Antibody mutations against small ribosomal subunit protein uS19

The target is small ribosomal subunit protein uS19 from Pelobacter propionicus.

Target sequence: MARSIKKGPFIDEHLAKKVLAEGPNSKKIIKTWSRRSTITPDFIGLSFAVHNGRKFVPVYVTENMVGHKLGEFSPTRTFHGHAADRKSKAKR

Starting antibody Fv, with its heavy chain (HC) and light chain (LC) each numbered sequentially: VH: QVQLVQSGAEVKKPGASVKVSCKAFGYTFTGYEIHWVRQAPGQGLEWVGWIIPSSGKTNYAQKFQGRVTMTRDTSISTAYMELSRLRSDDTAVYYCARNIDGNLALGIWGQGTMVTVSS VL: DIQMTQSPSSVSASVGDRVTIACRASESDIMFLNWYQQRPGKAPQLLIYAVDNLESGVPSRFSGSGSGTDFTLTINSLQPEDFATYYCQQGSSSPSTFGGGTKLEIK

Backbone model:
């Protein structure tokens, strides 16, 4: 099985319901523990409070973040580079 | 290199309009918001509003509603702010700024455009 | 609108000192609390976002803290290049609002 293709984009149902309920112009901050959910276009312009294991970290979604996981923008205590740059390999 | 470059200084009379440009370099223009912030001489920072370049959607501070129009041209990666019915207390440096990944914090700033309104 | 009150309006300190700057919000539950440095004649530069996260390239002598309505910027071991005005900003509600600024002078 290929590493990522078989999984597809993942979105927790509870989060998906909250996002759909808010509409595109909501000012409400959506609290979530779902660091693993993929950011979709429906998230653009919404604000989230994403729990990183210690606290809720505020995350505002713009178009450049689509396709990344929500938790990439709510760093934990482990080393964690900028989300857009995490995949780079210095050696190659 | 990521940067925002603004148009040059303007001198206007009360009642006129001014249009300030903000050209983006080194990143995908439609991927981030452009905010406008002004600063009167010797004063603090005042948020004017934002534009989402991909959709053209805007949000203005109530103080400016009805007098400010924010637009963009995605083909040249440029945002604009037009302020009409100018008065002397609109004299300020006008900045454009871009948000950072995942936050509303303004990480990239233009050099500022001085707009002077004098009778 | 959420008012942001900064104190002190100015502070004079020596190189090597520890300086704290306070920012108080008129409403609680501020999550998007940011700090900026502005040197004379220059655009503001982001120092800290979301209360306590250092922007890339900002020296570790800068730190942020706070919750609720009360927030603090701390500069440990003040350097000559830290002469500037510092602003807090809330982005949690429209309009986004800035504090009145704190001018930091050496001596």
């Amino acid at each position: 099985m290929a590493r990522s293709i078989k999984k597809g984009p993942f979105i927790d149902e509870h989060l998906a319901k909250k996002v759909l309920a808010e509409g595109p112009n909501s000012k409400k901050i959506i609290k979530t523990w779902s660091r693993r959910s993929t950011i979709t276009p429906d998230f653009i312009g919404l604000s989230f409070a994403v729990h990183n294991g210690r606290k809720f970290v505020p995350v505002y979604v713009t178009e450049n973040m689509v396709g990344h996981k929500l938790g990439e923008f709510s760093p934990t205590r482990t080393f964690h580079g900028h989300a857009a740059d995490r995949k780079s390999k210095a050696k190659r | 290199q990521v940067q925002l470059v603004q148009s040059g200084a303007e001198v206007k009379k009360p009642g006129a309009s001014v249009k300030v440009s903000c050209k983006a370099f080194g990143y995908t223009f439609t991927g981030y918001e452009i905010h406008w912030v002004r600063q009167a001489p010797g004063q603090g920072l005042e948020w004017v509003g934002w534009i989402i370049p991909s959709s053209g959607k805007t949000n203005y501070a109530q103080k400016f509603q009805g007098r400010v129009t924010m637009t963009r041209d995605t083909s040249i990666s440029t945002a604009y702010m037009e302020l009409s019915r100018l008065r002397s207390d609109d004299t300020a440096v006008y900045y454009c700024a871009r948000n950072i990944d995942g936050n509303l914090a303004l990480g990239i700033w233009g050099q500022g455009t001085m707009v002077t309104v004098s009778s | 609108d959420i008012q942001m009150t900064q104190s002190p309006s100015s502070v004079s300190a020596s190189v090597g000192d520890r300086v704290t700057i306070a920012c108080r919000a008129s409403e609680s539950d501020i999550m998007f609390l940011n700090w900026y440095q502005q040197r004379p004649g220059k655009a503001p530069q982001l120092l800290i976002y979301a209360v306590d996260n250092l922007e890339s390239g900002v020296p570790s002598r800068f730190s942020g803290s706070g919750s609720g309505t009360d927030f603090t910027l701390t500069i440990n071991s003040l350097q000559p290049e830290d002469f500037a005005t510092y602003y807090c900003q809330q982005g949690s509600s429209s309009p986004s609002t800035f504090g009145g600024g704190t001018k930091l002078e050496i001596k």

Every structure and binding outcome described here is a computed prediction, not a measurement.

What happens when HC Gly102, in CDR-H3, is changed to Ala? The mutation is predicted to be harmless, but brings no gain. Either residue forms a backbone-to-backbone hydrogen bond with target Tyr60, and the added methyl group also rests against target Met65 and Phe73. However, the binder shifts, separating LC Ala50 from target Pro58 and breaking the salt bridge between LC Asp52 and target Lys55. The gains and losses may cancel. The starting design remains the running best.

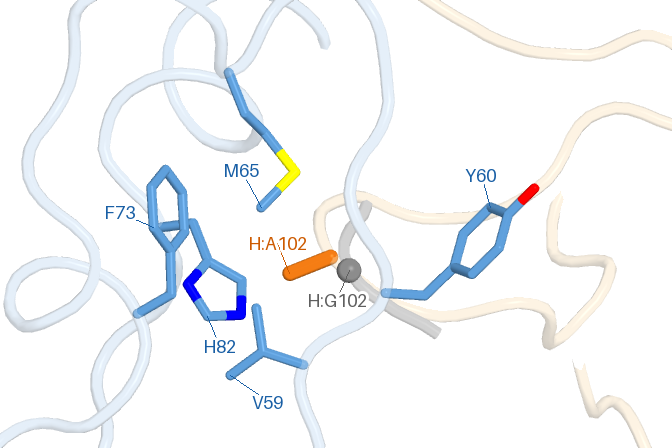
HC Gly102 to Ala near target Tyr60, Met65 and Phe73, with the old residue in gray, the new one in orange and target residues in blue. Throughout, dashed lines are the polar contacts of just the one model drawn; the discussion ignores those that don't recur across predictions.

How does HC Glu33 to Asp, in CDR-H1, fare? It comes out ahead in the prediction. Glu hydrogen-bonds to target Tyr60 and lies against both that residue and target Thr62. Asp, one methylene shorter, gives up Thr62 but keeps the bond and the packing with Tyr60. The pose adjusts, and LC Phe32 now reaches target Ile29. Holding the tyrosine with a shorter, less flexible acid may let the surfaces fit more closely. HC Asp33 is carried forward in the new running best.

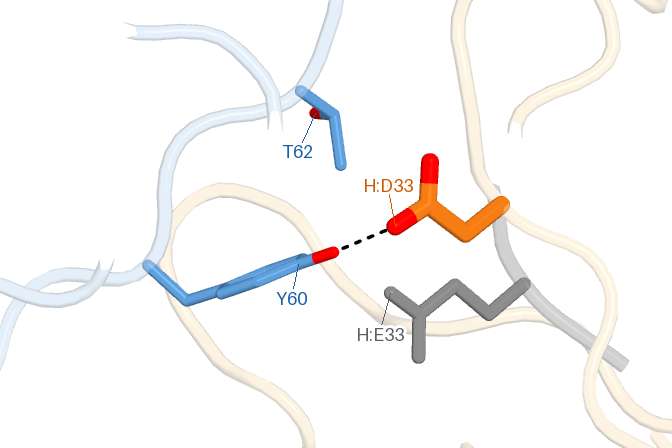
HC Glu33 to Asp, with target Tyr60 and Thr62.

What comes of pairing HC Gly31 to Arg, in CDR-H1, with HC Gly102 to Phe? The pair is predicted to be harmful. The backbone of HC Gly31 hydrogen-bonds to target Thr62, Glu63 and Asn64, whereas Arg merely leans on Asn64. HC Tyr32 and HC Asp101 lose their bonds to that asparagine too. HC Phe102 keeps the backbone bond to target Tyr60 and adds contact with target Met65 and Phe73, while LC Asp29 gains a salt bridge to target Lys31 and LC Ser93 bonds to the backbone of target Lys27. These additions apparently cannot repay the loss around Asn64, though the step does not separate the mutations. Neither is kept.

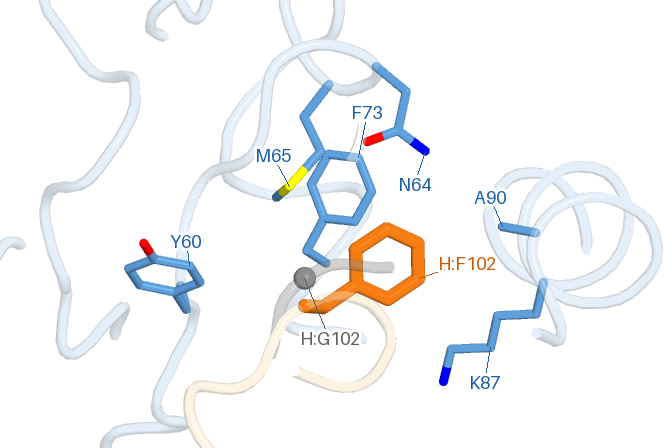
HC Gly102 to Phe, with target Tyr60, Asn64, Met65 and Phe73.

What does HC Gly107 to Val, in CDR-H3, do? It comes out level with the running best in the prediction. Glycine only grazes target Lys89, and valine, in a shifted pose, has no lasting contact with the target. The added hydrophobic group seems to find nothing there to cover, and it is not carried forward.

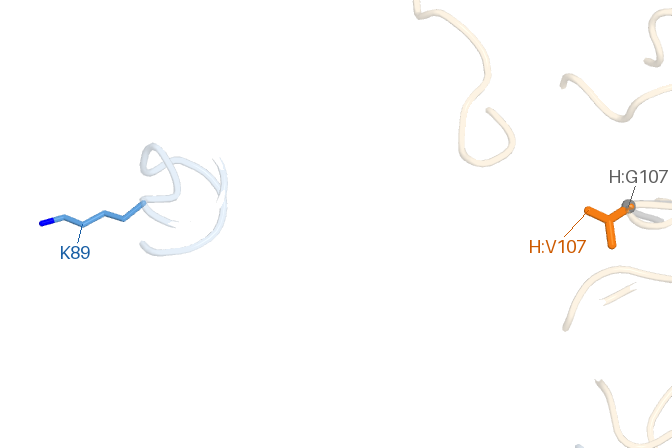
HC Gly107 to Val, with target Lys89.

What if HC Gly107 to Trp is combined with LC Phe32 to Val, in CDR-L1? This variant falls behind in the prediction. The ring of LC Phe32 spreads across target Ile29, Ser47, Pro58, Val59 and Tyr60, but the smaller valine reaches only Pro58. HC Trp107 finds no stable partner on the target. Losing the ring's coverage is the likelier cause, although this step alone cannot show it. The running best stays as it is.

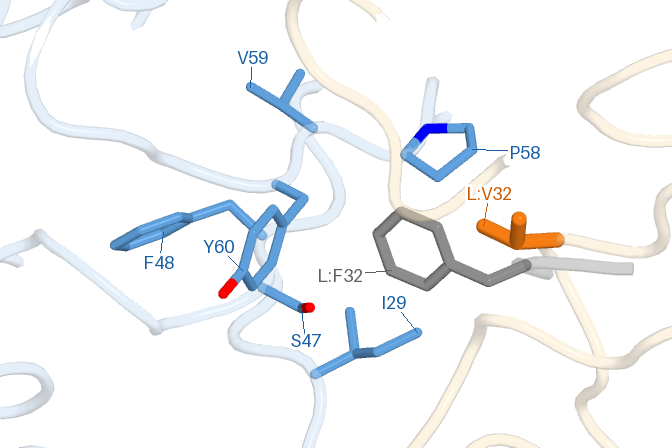
LC Phe32 to Val, with target Ile29, Ser47, Pro58, Val59 and Tyr60.

How does the design respond to HC Gly31 to Leu together with HC Asn99 to Asp, in CDR-H3? It comes out far behind in the prediction. The variant cannot be placed on the target reliably, so there are no new contacts to explain the result. In the running best, HC Gly31 holds its backbone against target Thr62, Glu63 and Asn64, and HC Asn99 just brushes target Tyr60 and Thr62. Leucine might crowd that close approach, or Asp might put a charge where it is poorly accommodated, but both ideas are conjecture. The pair is dropped.

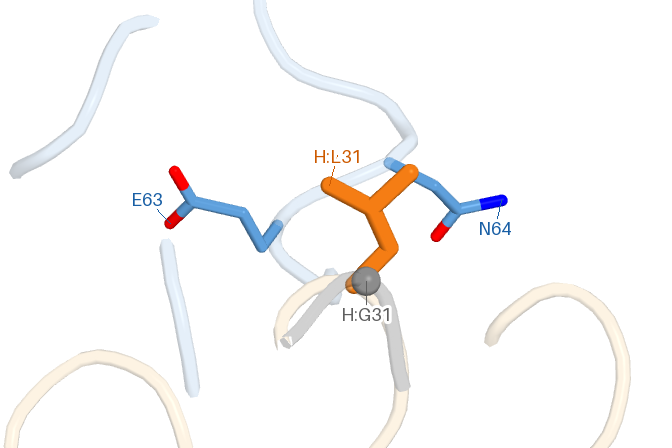
HC Gly31 to Leu, overlaid on the earlier design's pose, with target Glu63 and Asn64.

What is the effect of HC Leu104 to Ile, in CDR-H3? The prediction is essentially unchanged. Both isomers sit against target Tyr60, even though the pose moves. Where the side chain branches appears to matter little to this contact, and the running best keeps its leucine.

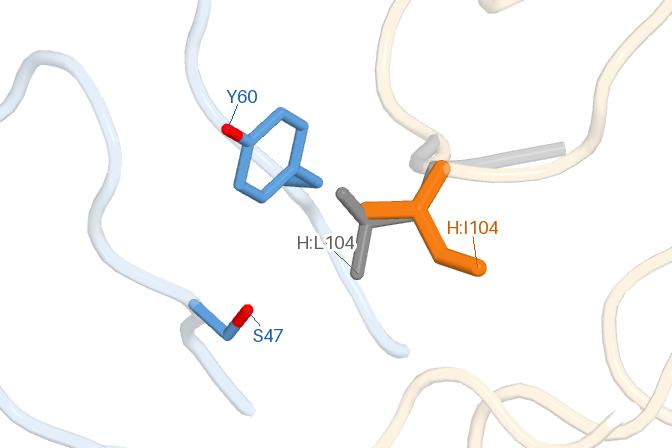
HC Leu104 to Ile, with target Ser47 and Tyr60.

How does a framework mutation, LC Tyr49 to Asn, turn out? It is predicted to be harmless, with no advantage. The pose shifts, but neither the aromatic ring nor the small amide touches the target consistently, which may be why the exchange matters so little. It is not adopted.

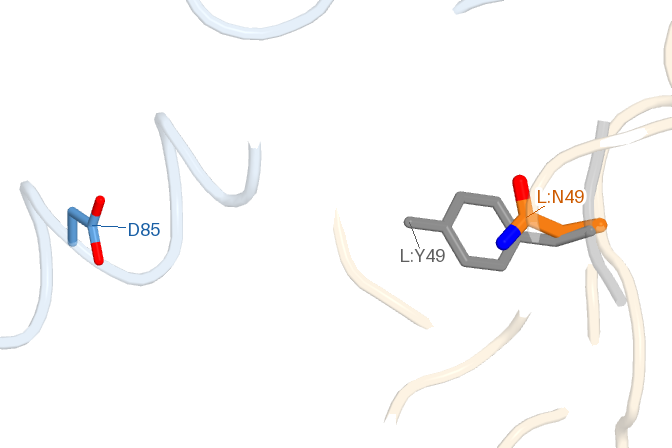
LC Tyr49 to Asn, with target Asp85.

And what about LC Tyr49 to Ser? This step also draws level in the prediction. Serine is smaller still and likewise makes no sustained target contact. The position seems to contribute little to predicted binding with any of these side chains, and tyrosine stays.

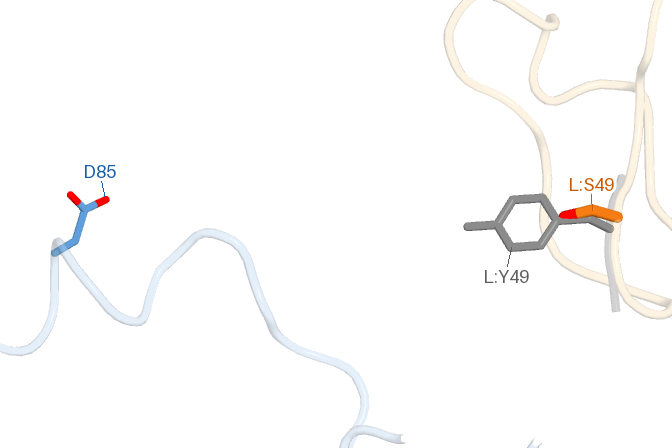
LC Tyr49 to Ser, with target Asp85.

What does HC Gly107 to Trp do by itself? Alone it is predicted to be harmless, and the running best is unchanged. The faint contact with target Lys89 goes, and the indole gains no firm hold in its place. This clarifies the earlier pairing with LC Phe32 to Val: since the tryptophan is tolerated, that setback most likely comes from removing the phenylalanine.

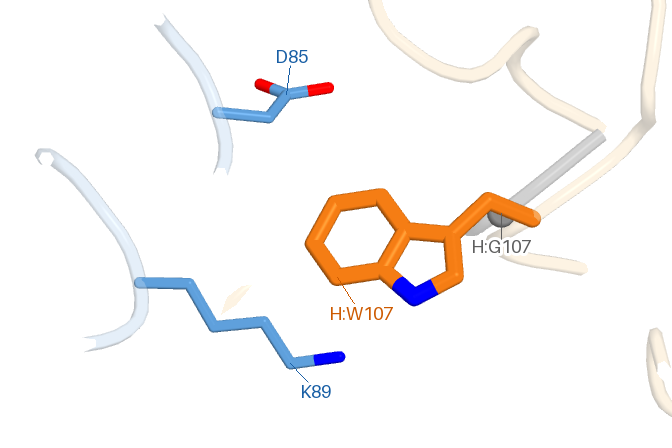
HC Gly107 to Trp, with target Asp85 and Lys89.

Where do HC Leu104 to His and LC Phe32 to Ile leave the design? Together they are predicted to be very harmful. Histidine stays against target Tyr60 and adds a hydrogen bond to target Ser47. Isoleucine retains target Ile29 and Pro58 but misses Ser47, Val59 and Tyr60. As the binder moves, LC Ser93 bonds to the backbone of target Lys27, and HC Gly31 loses its backbone pairing with target Asn64. A branched aliphatic group again looks like a poor substitute for the flat ring, although histidine may share the blame. Both mutations are set aside.

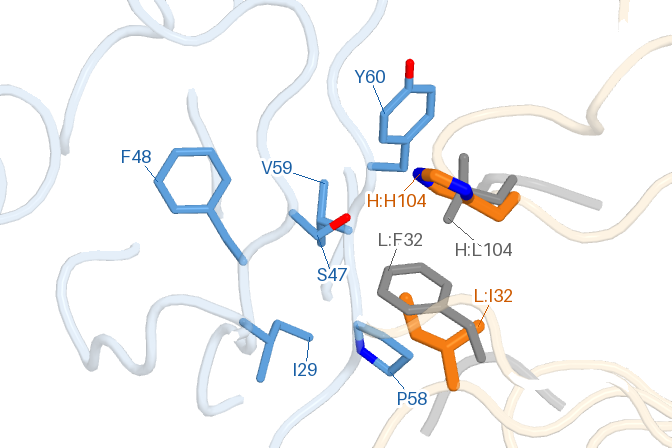
LC Phe32 to Ile and HC Leu104 to His, with target Ile29, Ser47, Pro58, Val59 and Tyr60.

What follows from HC Gly31 to His along with HC Ile52 to Ser, in CDR-H2? The combination comes out behind in the prediction. HC His31 keeps the backbone bond to target Thr62, but only presses against target Glu63 and Asn64 where glycine pairs with their backbones. The small, polar HC Ser52 loses isoleucine's hydrophobic contact with target Ile44. Either loss could matter, and a new hydrogen bond from LC Asn53 to target Arg77 does not seem to compensate. The running best stands.

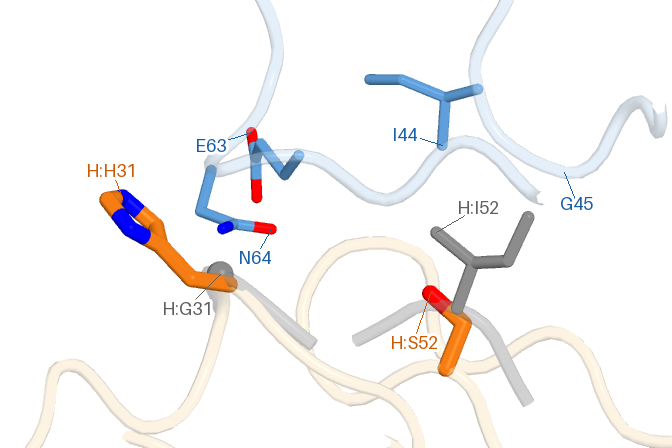
HC Gly31 to His and HC Ile52 to Ser, with target Ile44, Gly45, Glu63 and Asn64.

How does LC Ser92 to Asn, in CDR-L3, compare? It is predicted to be helpful. Serine only skims target Lys27 and Ile29, while the longer asparagine settles against Ile29. No hydrogen bond to the target appears for the amide, so the benefit may come from its reach or from the accompanying shift in pose. LC Asn92 joins HC Asp33 in the running best.

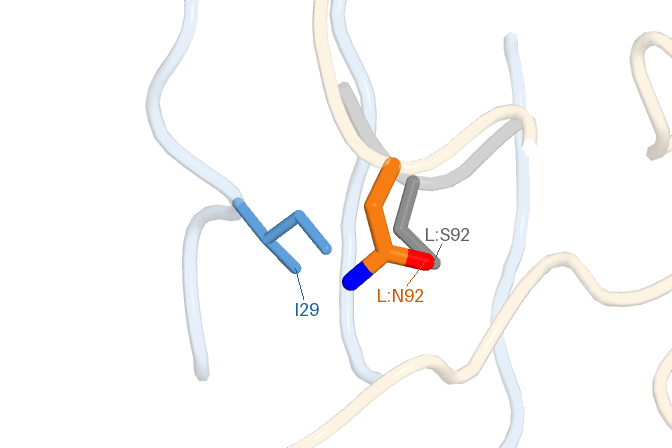
LC Ser92 to Asn, with target Ile29.

What happens when CDR-H3 takes both HC Asp101 to Leu and HC Leu104 to Thr? The pair comes out ahead in the prediction. HC Asp101 hydrogen-bonds to target Asn64, whereas leucine nestles against target Met65, Phe73 and Ala84, a nonpolar patch suited to a hydrocarbon side chain. HC Thr104 preserves the contact with target Tyr60. Nearby, the backbone of HC Gly31 loses its bond with target Glu63 and gains a further bond to Asn64. LC Met31 also picks up target Ile29, and LC Ser93 meets target Lys27. Covering the nonpolar patch is a plausible source of the gain, but neither mutation is tested alone. Both enter the running best.

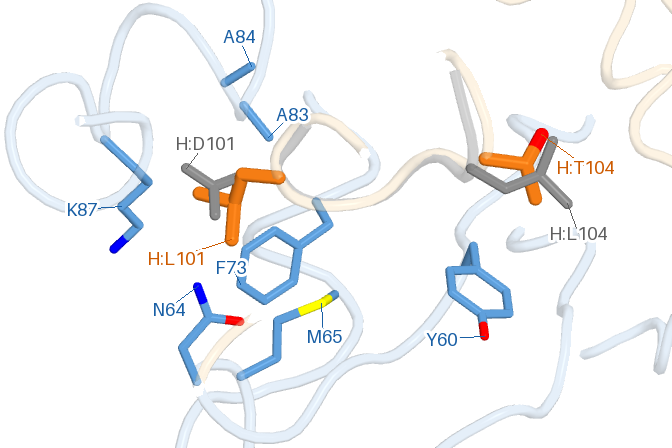
HC Asp101 to Leu and HC Leu104 to Thr, with target Tyr60, Asn64, Met65, Phe73 and Ala84.

What does HC Leu101 to Ile then do? It is predicted to be harmless, without improving the design. Isoleucine still covers target Met65 and Phe73 but no longer touches target Ala84, which suggests that the alanine is a dispensable part of the patch. Leucine is retained.

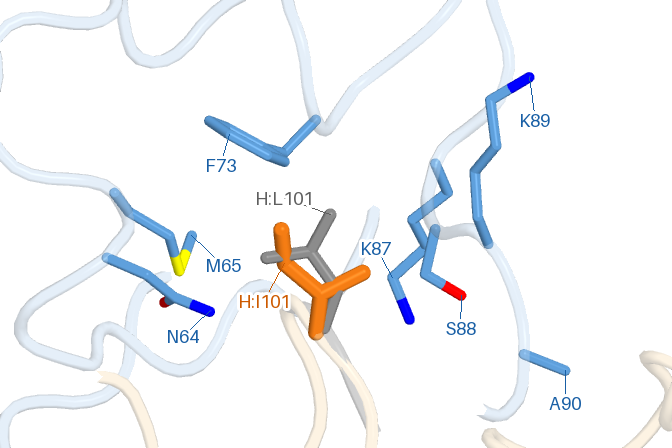
HC Leu101 to Ile, with target Asn64, Met65 and Phe73.

How does HC Gly31 to Asn fare as a single mutation? It is predicted to be harmful. The backbone bond to target Thr62 survives, but hydrogen bonding to target Asn64 gives way to simple packing. LC Asn92 regains a contact with target Ile29 that has lapsed in the running best, apparently too little to compensate. This step isolates position 31 and agrees with the Arg, Leu and His combinations. Glycine probably allows a close approach or a backbone shape that these larger residues hinder, and it is kept.

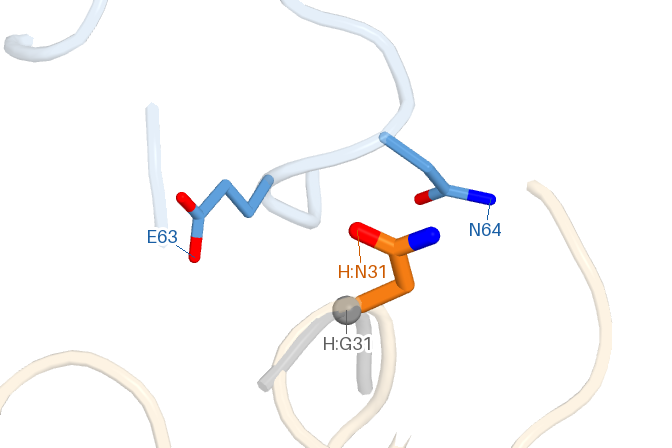
HC Gly31 to Asn, with target Glu63 and Asn64.

What results from LC Glu55 to Thr, in CDR-L2? The variant roughly ties with the running best in the prediction. Glutamate forms a salt bridge with target Lys91, while the short, neutral threonine makes no persistent contact. That lysine lies near the end of the target chain, where mobility and exposure to water may make a salt bridge worth little. The mutation is not carried forward.

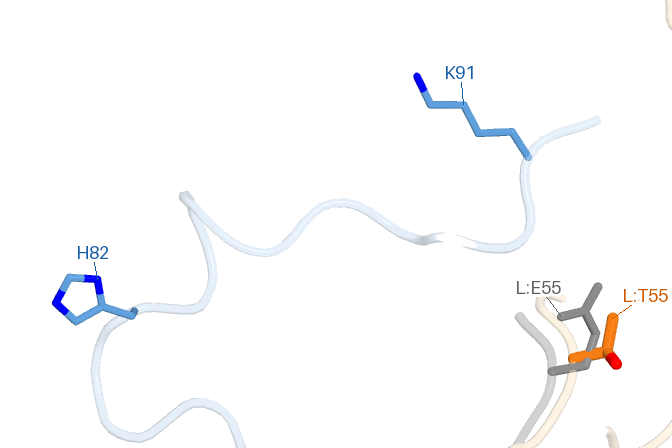
LC Glu55 to Thr, with target His82 and Lys91.

The best design overall carries HC Glu33 to Asp, HC Asp101 to Leu, HC Leu104 to Thr and LC Ser92 to Asn. It comes out far ahead of the starting design in the prediction, and its interface is modelled with confidence.

Final sequence: VH: QVQLVQSGAEVKKPGASVKVSCKAFGYTFTGYDIHWVRQAPGQGLEWVGWIIPSSGKTNYAQKFQGRVTMTRDTSISTAYMELSRLRSDDTAVYYCARNILGNTALGIWGQGTMVTVSS VL: DIQMTQSPSSVSASVGDRVTIACRASESDIMFLNWYQQRPGKAPQLLIYAVDNLESGVPSRFSGSGSGTDFTLTINSLQPEDFATYYCQQGNSSPSTFGGGTKLEIK

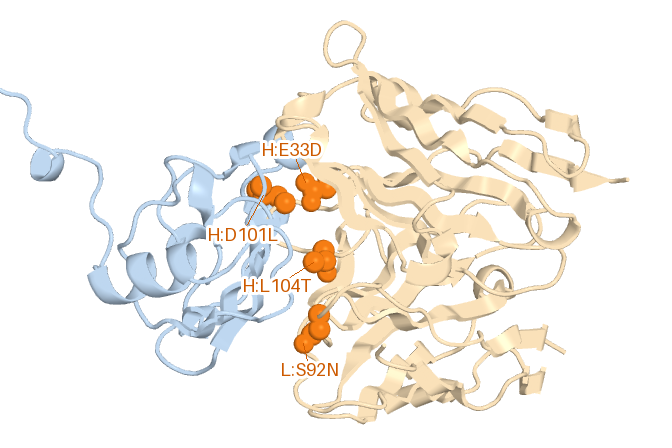
The whole final complex, with the target in pale blue, the binder in pale orange and side chains that differ from the start as orange spheres.

The predictions favor a binder that grips the target from Pro58 to Met65, combining backbone hydrogen bonds with nonpolar packing. Target Tyr60 is central. It pairs with the backbone of HC Gly102, hydrogen-bonds to an acid at HC position 33, where Asp is preferred to Glu, and rests against HC position 104, where Leu and Ile are comparable and Thr serves in the best design. Target Thr62 and Asn64 are best met by glycine at HC position 31, with HC Tyr32 also bonding to Asn64.

Around this core, the favored designs keep an aromatic ring at LC Phe32, with LC Met31 beside it, to cover the target surface around Ile29 and Pro58. They offer Leu or Ile at HC position 101 to target Met65 and Phe73, retain HC Ile52 against target Ile44, and have Asn in place of Ser at LC position 92.

The changes to avoid, on these predictions, are larger residues at HC position 31 and branched aliphatic replacements for LC Phe32, even when new polar contacts appear elsewhere. The substitutions tried at HC position 107 and LC positions 49 and 55 leave predicted binding about the same.